Researcher: The target is a VOC domain-containing protein: MTFIRRFDHVGITVSDLEAVTAFFVSLGLEADRKMAVEGEFLDTVIGMTDARTEIVMLRPPGGGTTLELSSFTRPDHLPGSPAAPANELGLRNVAFEVHDLQAAVDHAVVDGYGLVGGIGEYEGEWRMAYVRGPEGIIVSLAERIEK

The starting binder is: RSYQSRVFDIMADDLGEEGSISFGAFNFVYHILQYLDDNPDVSAEEKQRLVDEIVEALRKEGFSEEALAAVRAQFQ

Predicted structure:
């Protein structure tokens, strides 16, 4: 018997819910409508009093693990570490396999974002890059190179 | 479109800009919708039971009868 049954989702607290949603949608996730949540259940779970947050669920194509973006309206969010390097302790990134890494990187650059480092390539088999998105969120994008 | 996307549209429309849903009900409905989206082969009986559970949770949250009917319609 184990405790975890499946990987449900990753939560990300954000300040600009619309901008962060747009970033992930631009990478191919589907966003559900934003909803505000509150109540005693929330307060108990997150250890706060009278909390209210707005949530957007983001789903990858074909299903699977989702992202939950949460923007607090009560209380206000606290500052994060938007410039955190890859070796700062804590959750480092969320990772996706993509069809065309260079196109995804180019698109992120057009949108005003950039790489944490560069594009790496392993043996003509894989490419990978860390993109620093809005609010310093790092996404790891990887492409299996078709021969 | 997924059931989750369609039902969340109805919920968001009914709540409007100022409304909210309890986090417990949000998670309950979300998990049922995710299950239904991930399991298209569930029996009609199980699907009906789960839809009934969604509708009842939303009714307890104060969603309009129009919204509840619209939610049911997504599973016809």
């Amino acid at each position: 018997m184990t405790f975890i049954r499946r990987f449900d989702h990753v939560g990300i607290t954000v300040s600009d819910l619309e901008a962060v949603t747009a970033f992930f949608v631009s990478l191919g996730l589907e966003a559900d409508r934003k909803m505000a949540v509150e109540g005693e259940f929330l307060d108990t779970v997150i250890g706060m009093t009278d909390a209210r947050t707005e949530i957007v669920m983001l789903r990858p194509p074909g299903g699977g693990t989702t992202l939950e973006l949460s923007s607090f309206t009560r209380p206000d969010h606290l500052p994060g570490s938007p410039a955190a390097p890859a070796n700062e302790l804590g959750l480092r990134n969320v990772a996706f396999e993509v069809h065309d890494l260079q196109a995804a990187v180019d698109h992120a650059v057009v949108d005003g974002y950039g790489l944490v480092g560069g594009i790496g390539e392993y043996e003509g088999e894989w490419r990978m890059a860390y993109v620093r998105g809005p609010e310093g969120i790092i996404v790891s994008l990887a492409e299996r190179i078709e021969k | 479109r997924s059931y989750q996307s369609r039902v969340f549209d109805i919920m968001a429309d009914d709540l409007g800009e100022e409304g909210s849903i309890s986090f417990g009900a949000f998670n309950f409905v979300y998990h049922i919708l995710q299950y239904l989206d991930d399991n298209p082969d569930v029996s009609a009986e199980e699907k009906q039971r789960l839809v009934d559970e969604i509708v009842e949770a939303l009714r307890k949250e104060g969603f309009s009868e129009e919204a509840l009917a619209a939610v049911r319609a997504q599973f016809q």

Modeller: Every structure and every effect on binding here is a computed prediction, not a measurement.

Researcher: Binder F23, in helix 2, rests against target V37, F41, L42 and I55, and bonds backbone to backbone with E38. Is F23N predicted to bind more poorly than the starting baseline?

Modeller: Yes, more poorly. Asparagine keeps the backbone bond but loses target I55, and binder S2 loses its hydrogen bond to target R59. A small polar side chain probably covers this greasy patch badly.

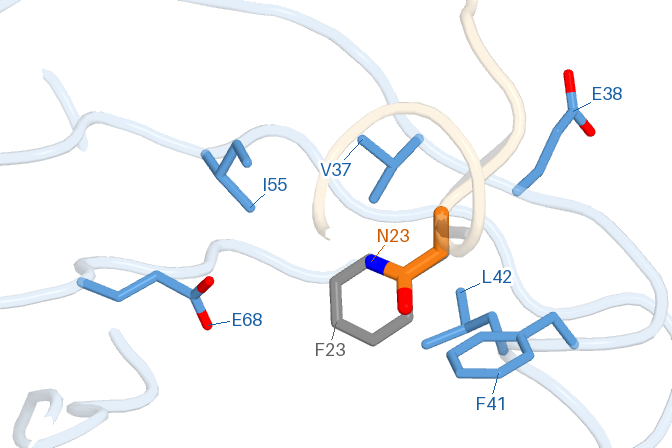
F23N beside target V37, F41, L42 and I55, with the old side chain gray, the new one orange and target residues blue. These views use one predicted model apiece and draw its polar contacts as dashes; the text follows the consensus of the predictions, so the two can differ.

Researcher: Binder D13 forms a salt bridge with target R33, and binder H31 hydrogen-bonds to target D8. Is predicted binding preserved, improved or reduced after D13W+H31K?

Modeller: Reduced, and the mutant cannot be placed reliably. Tryptophan cannot form that salt bridge, but either substitution could be responsible.

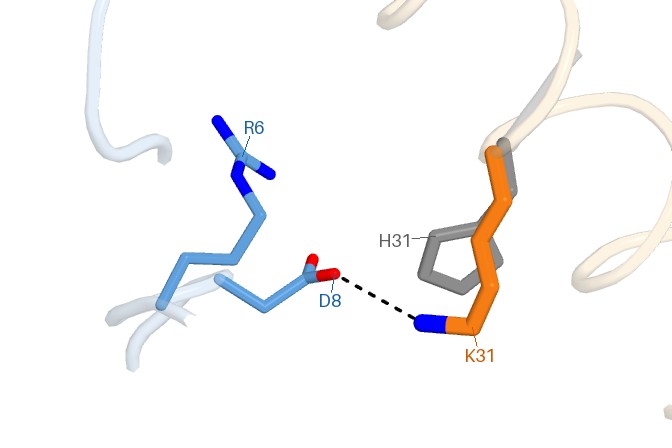
H31K near target R6 and D8.

Researcher: Binder A12, in helix 1, sits against target R33. A12Q: keep or toss?

Modeller: Toss; predicted binding worsens, with no dependable binding arrangement. There may be too little room for glutamine.

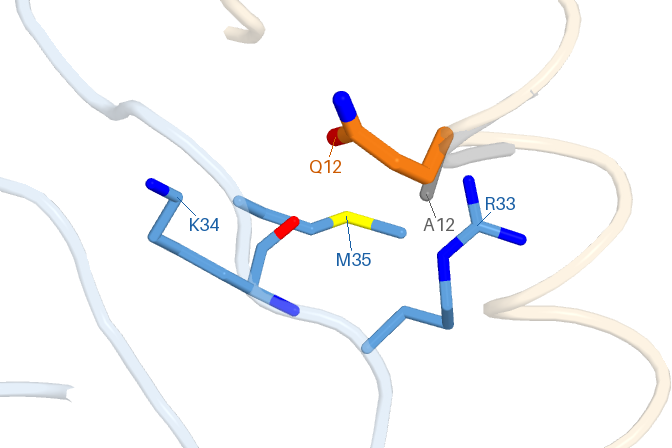
A12Q near target R33, K34 and M35.

Researcher: Binder Q34 hydrogen-bonds to target R6. How would you classify the effect of Q34R on predicted binding?

Modeller: Essentially unchanged, so the baseline stays. Arginine forms a salt bridge with target D8 and bonds to the backbone of D8 and G64, while binder H31 loses its bond to D8. Gains and losses may cancel.

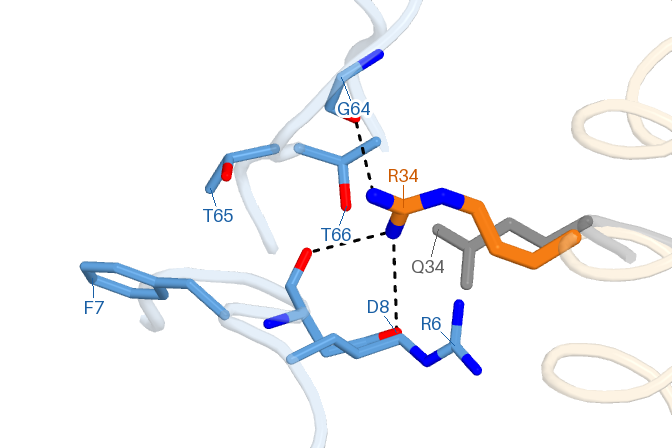
Q34R near target R6, D8 and G64.

Researcher: Binder S2, in the opening loop, hydrogen-bonds to target R59. If S2W were built, would it be expected to beat the baseline?

Modeller: Probably not; they'd be even, so serine stays. Tryptophan bonds to target E30 and lies against R59, G62 and G63, while binder S5 gains a bond to target D32. These extra contacts bring no evident benefit.

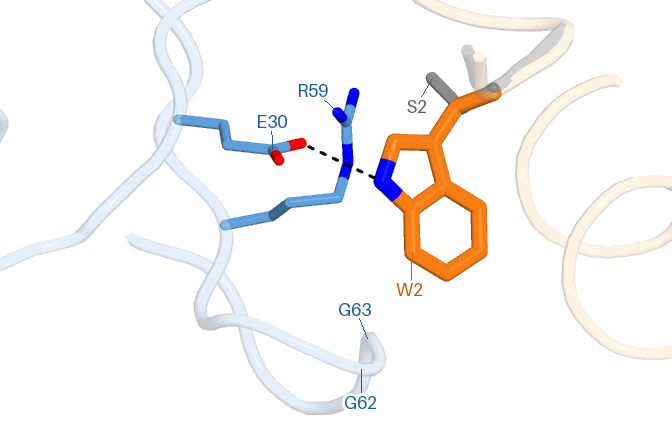
S2W near target E30, R59, G62 and G63.

Researcher: Back to binder F23 on its hydrophobic patch. Is F23R a poorer binder in the predictions?

Modeller: No, an equivalent one, and it isn't adopted. Arginine still touches target V37, F41 and L42 and adds a salt bridge to E68, which may offset losing I55 and the E38 backbone bond.

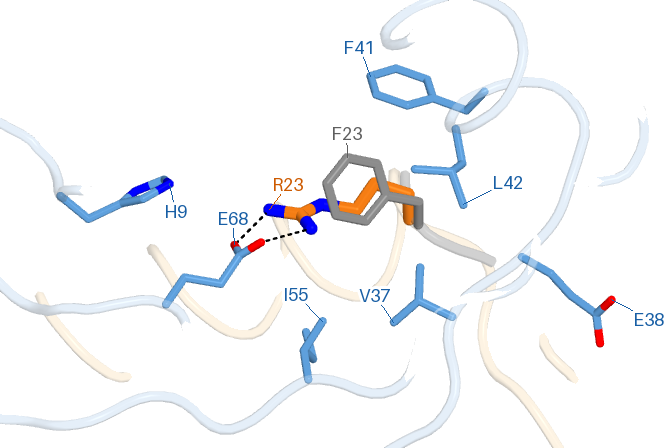
F23R near target V37, F41, L42 and E68.

Researcher: Does F23Y, at the same patch, preserve, improve or reduce predicted binding?

Modeller: It improves it and becomes the baseline. The ring retains phenylalanine's contacts, and the hydroxyl hydrogen-bonds to target E68. Tyrosine seems to satisfy both the nonpolar surface and the neighboring acid.

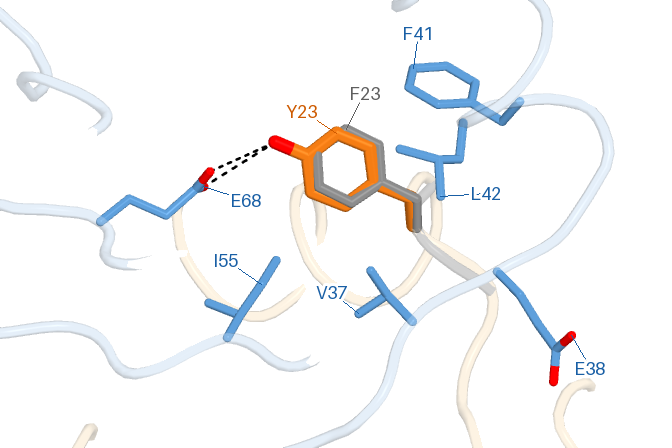
F23Y near target V37, F41, L42, I55 and E68.

Researcher: Binder Q4 touches and hydrogen-bonds to target D32. Binder Y30, in helix 2, leans on target M57 and bonds to T66. Keep or toss Q4M+Y30R?

Modeller: Keep; predicted binding improves, so both join the baseline. M4 only grazes target D32 and R59. R30 stays against target M57 and forms a salt bridge with D8, though binder Y23 loses its backbone bond to target E38. The charge pair is a plausible cause, but the substitutions come together, so neither can take the credit.

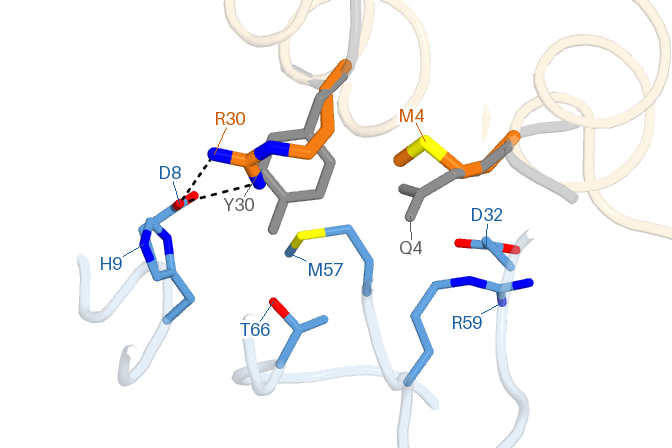
Q4M+Y30R near target D8, D32, M57 and R59.

Researcher: Binder I54, in helix 3, has no consistent target contact. Is predicted binding increased, decreased or unchanged by I54M?

Modeller: Unchanged, and isoleucine stays. Methionine also lies away from the interface, which probably explains it, although binder Y23 now rests against target E68.

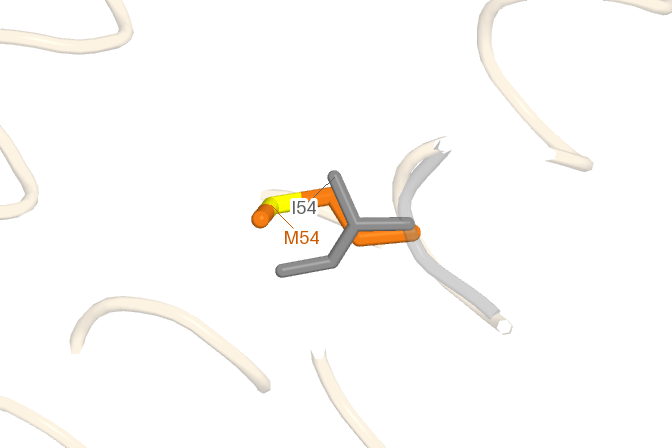
I54M, with no target residue close enough to draw.

Researcher: Binder A12 still adjoins target R33. Would A12I be expected to beat the baseline?

Modeller: Probably not; it would fall far short. Isoleucine touches target R33 and M35. Binder I21 takes over from L15 against M35, and binder Y23 regains its backbone bond. The contacts don't explain so large a drop, but together with A12Q it suggests a spot intolerant of bulk.

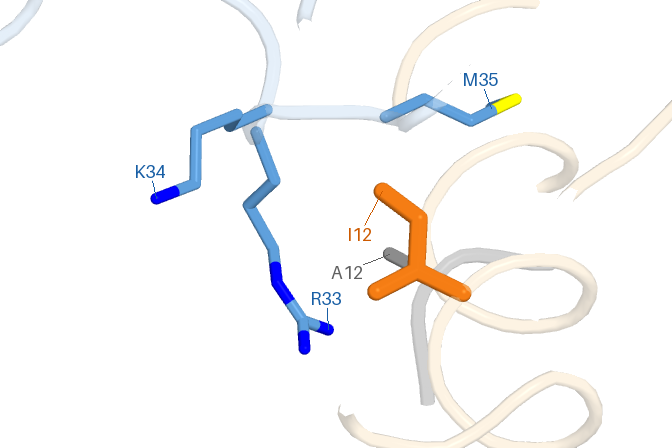
A12I near target R33, K34 and M35.

Researcher: Binder Y23 covers the hydrophobic patch and bonds to target E68. Binder F26, a helical turn along, contacts target M35, V37, I55 and M57. Is Y23D+F26A predicted to be a poorer binder?

Modeller: Yes, far poorer, with no reliable placement. Removing both rings probably strips the interface's nonpolar core, and aspartate may repel target E68. Their separate shares are unknown.

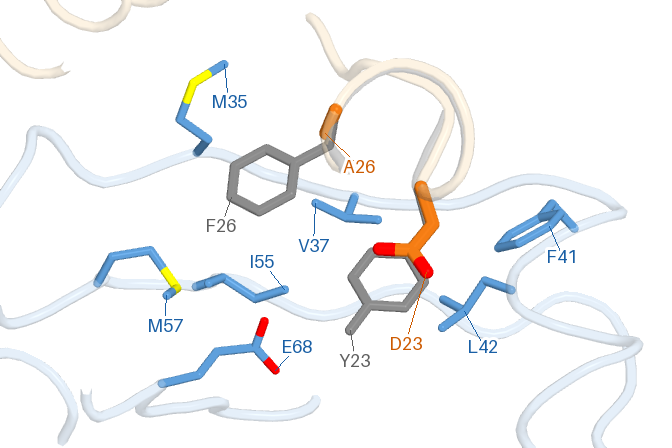
Y23D+F26A near target M35, V37, F41, I55 and E68.

Researcher: Binder R30 pairs with target D8 and touches M57. What happens to predicted binding with R30Q?

Modeller: It is sharply reduced. Glutamine makes no lasting target contact, and the return of binder Y23's backbone bond doesn't rescue it. Shorter and uncharged, it apparently lacks what arginine offers to D8 and M57.

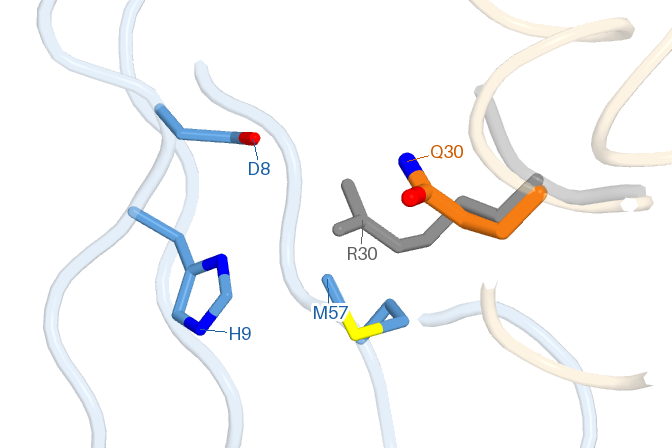
R30Q near target D8, H9 and M57.

Researcher: Binder S2 bonds to target R59, and binder F26 nestles among target M35, V37, I55 and M57. S2A+F26H: keep or toss?

Modeller: Toss; predicted binding worsens. A2 merely brushes R59. H26 keeps the same neighbors, while binder Y23 shifts its packing from target I55 to E68. A more polar ring may suit this surface less, but the lost serine bond could also contribute.

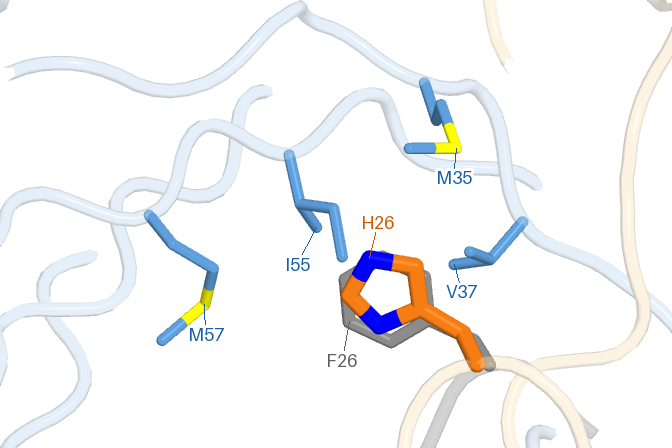
F26H near target M35, V37, I55 and M57.

Researcher: Binder S22, in the loop before helix 2, only skims target E38. How would you classify the predicted effect of S22D on binding?

Modeller: Increased, making this the baseline. Aspartate lightly touches target E38, G39, E40 and F41, and binder Y23 recovers its backbone bond to E38. That bond also returns in weaker mutants, and the nearby acids hardly invite another, so the contacts don't explain the gain.

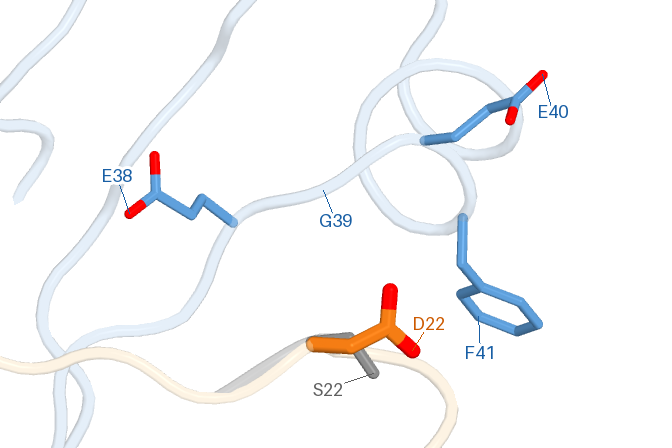
S22D near target E38, G39, E40 and F41.

Researcher: Binder F26 still spans target M35, V37, I55 and M57. Would F26K be expected to outdo the baseline?

Modeller: Probably not; it would fall short. Lysine keeps M35 and V37 but loses I55 and M57. A slender, charged chain seems a poor replacement for a broad nonpolar ring.

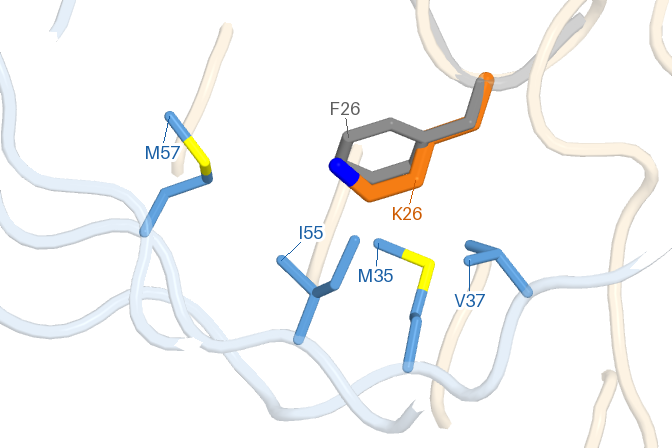
F26K near target M35, V37, I55 and M57.

Researcher: Binder A12 abuts target R33, and binder D22 brushes target E38 through F41. Is A12M+D22F a poorer binder in the predictions?

Modeller: Yes, much poorer, and its position on the target is uncertain. That fits the other enlargements of A12, though D22F may also be harmful.

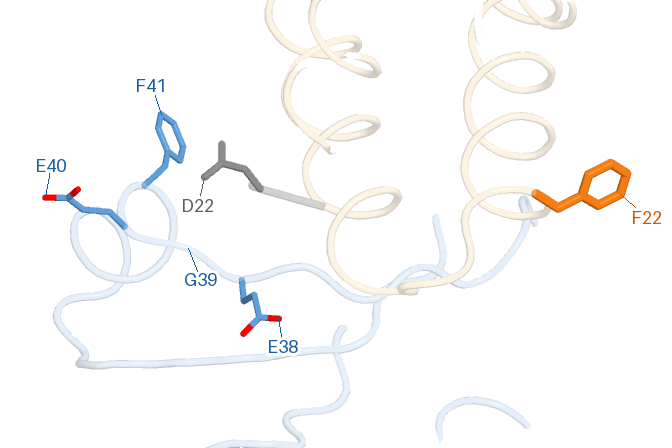
D22F near target E38 through F41, with the mutant laid onto the earlier design's pose.

Researcher: Binder D9, in helix 1, makes only glancing contact with target R33. Does D9E preserve, improve or reduce predicted binding?

Modeller: It preserves it, and the baseline stands. The longer glutamate settles against R33 without forming a salt bridge, which apparently adds little.

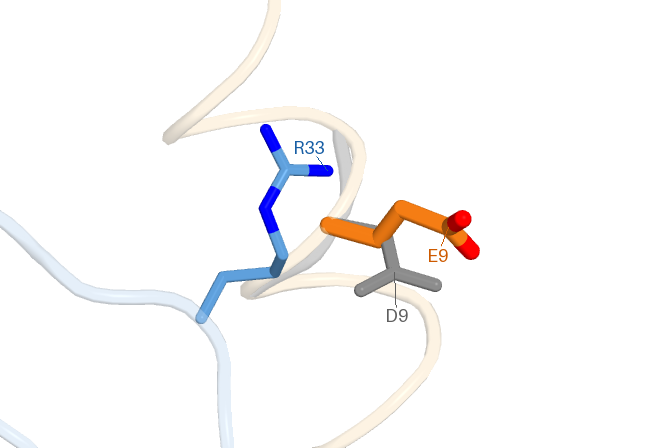
D9E near target R33.

Researcher: Binder Y23 lies on target V37, F41, L42 and I55 and bonds to E38 and E68. Keep or toss Y23Q?

Modeller: Toss; predicted binding worsens greatly. Glutamine retains the E38 backbone bond but loses I55 and E68, and binder F26 slips off target M57. Like asparagine, it seems to offer neither a ring's coverage nor arginine's compensating charge.

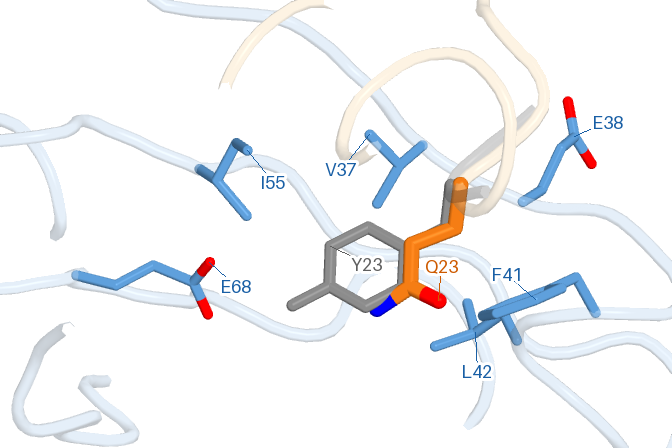
Y23Q near target V37, F41, L42, I55 and E68.

Researcher: Which design comes out best overall?

Modeller: Q4M+S22D+F23Y+Y30R, predicted to bind far better than the start, with a confidently modelled interface: RSYMSRVFDIMADDLGEEGSIDYGAFNFVRHILQYLDDNPDVSAEEKQRLVDEIVEALRKEGFSEEALAAVRAQFQ

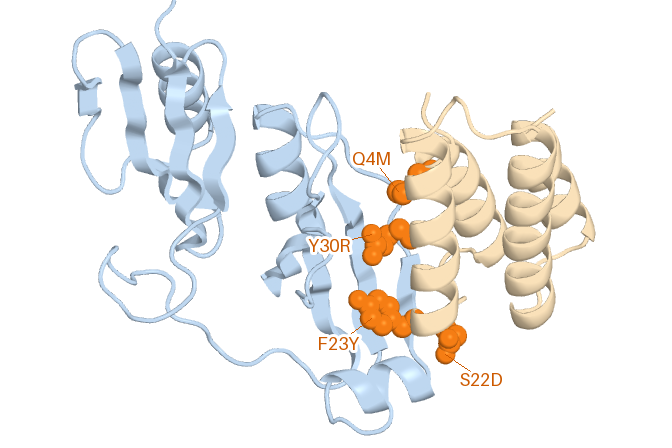
The final complex, with the target pale blue, the binder pale orange and the substituted side chains as orange spheres.

Researcher: What does this target want from a binder?

Modeller: The predictions favor aromatic rings at binder positions 23 and 26, over the nonpolar surface of target M35, V37, F41, L42, I55 and M57. Tyrosine does best at 23, where it also reaches target E68, and phenylalanine at 26. They favor arginine at 30, facing target D8, alanine at 12 and, for unclear reasons, aspartate at 22.

Around these, binder S20 and I21 hold target A36 and E38, binder F8, M11 and L15 cover target M35, and binder D13 pairs with target R33, though none is tested alone.

The predictions argue against larger side chains at 12, amides at 23, lysine at 26 and glutamine at 30. The new contacts made at binder positions 2, 9 and 34 bring no predicted gain.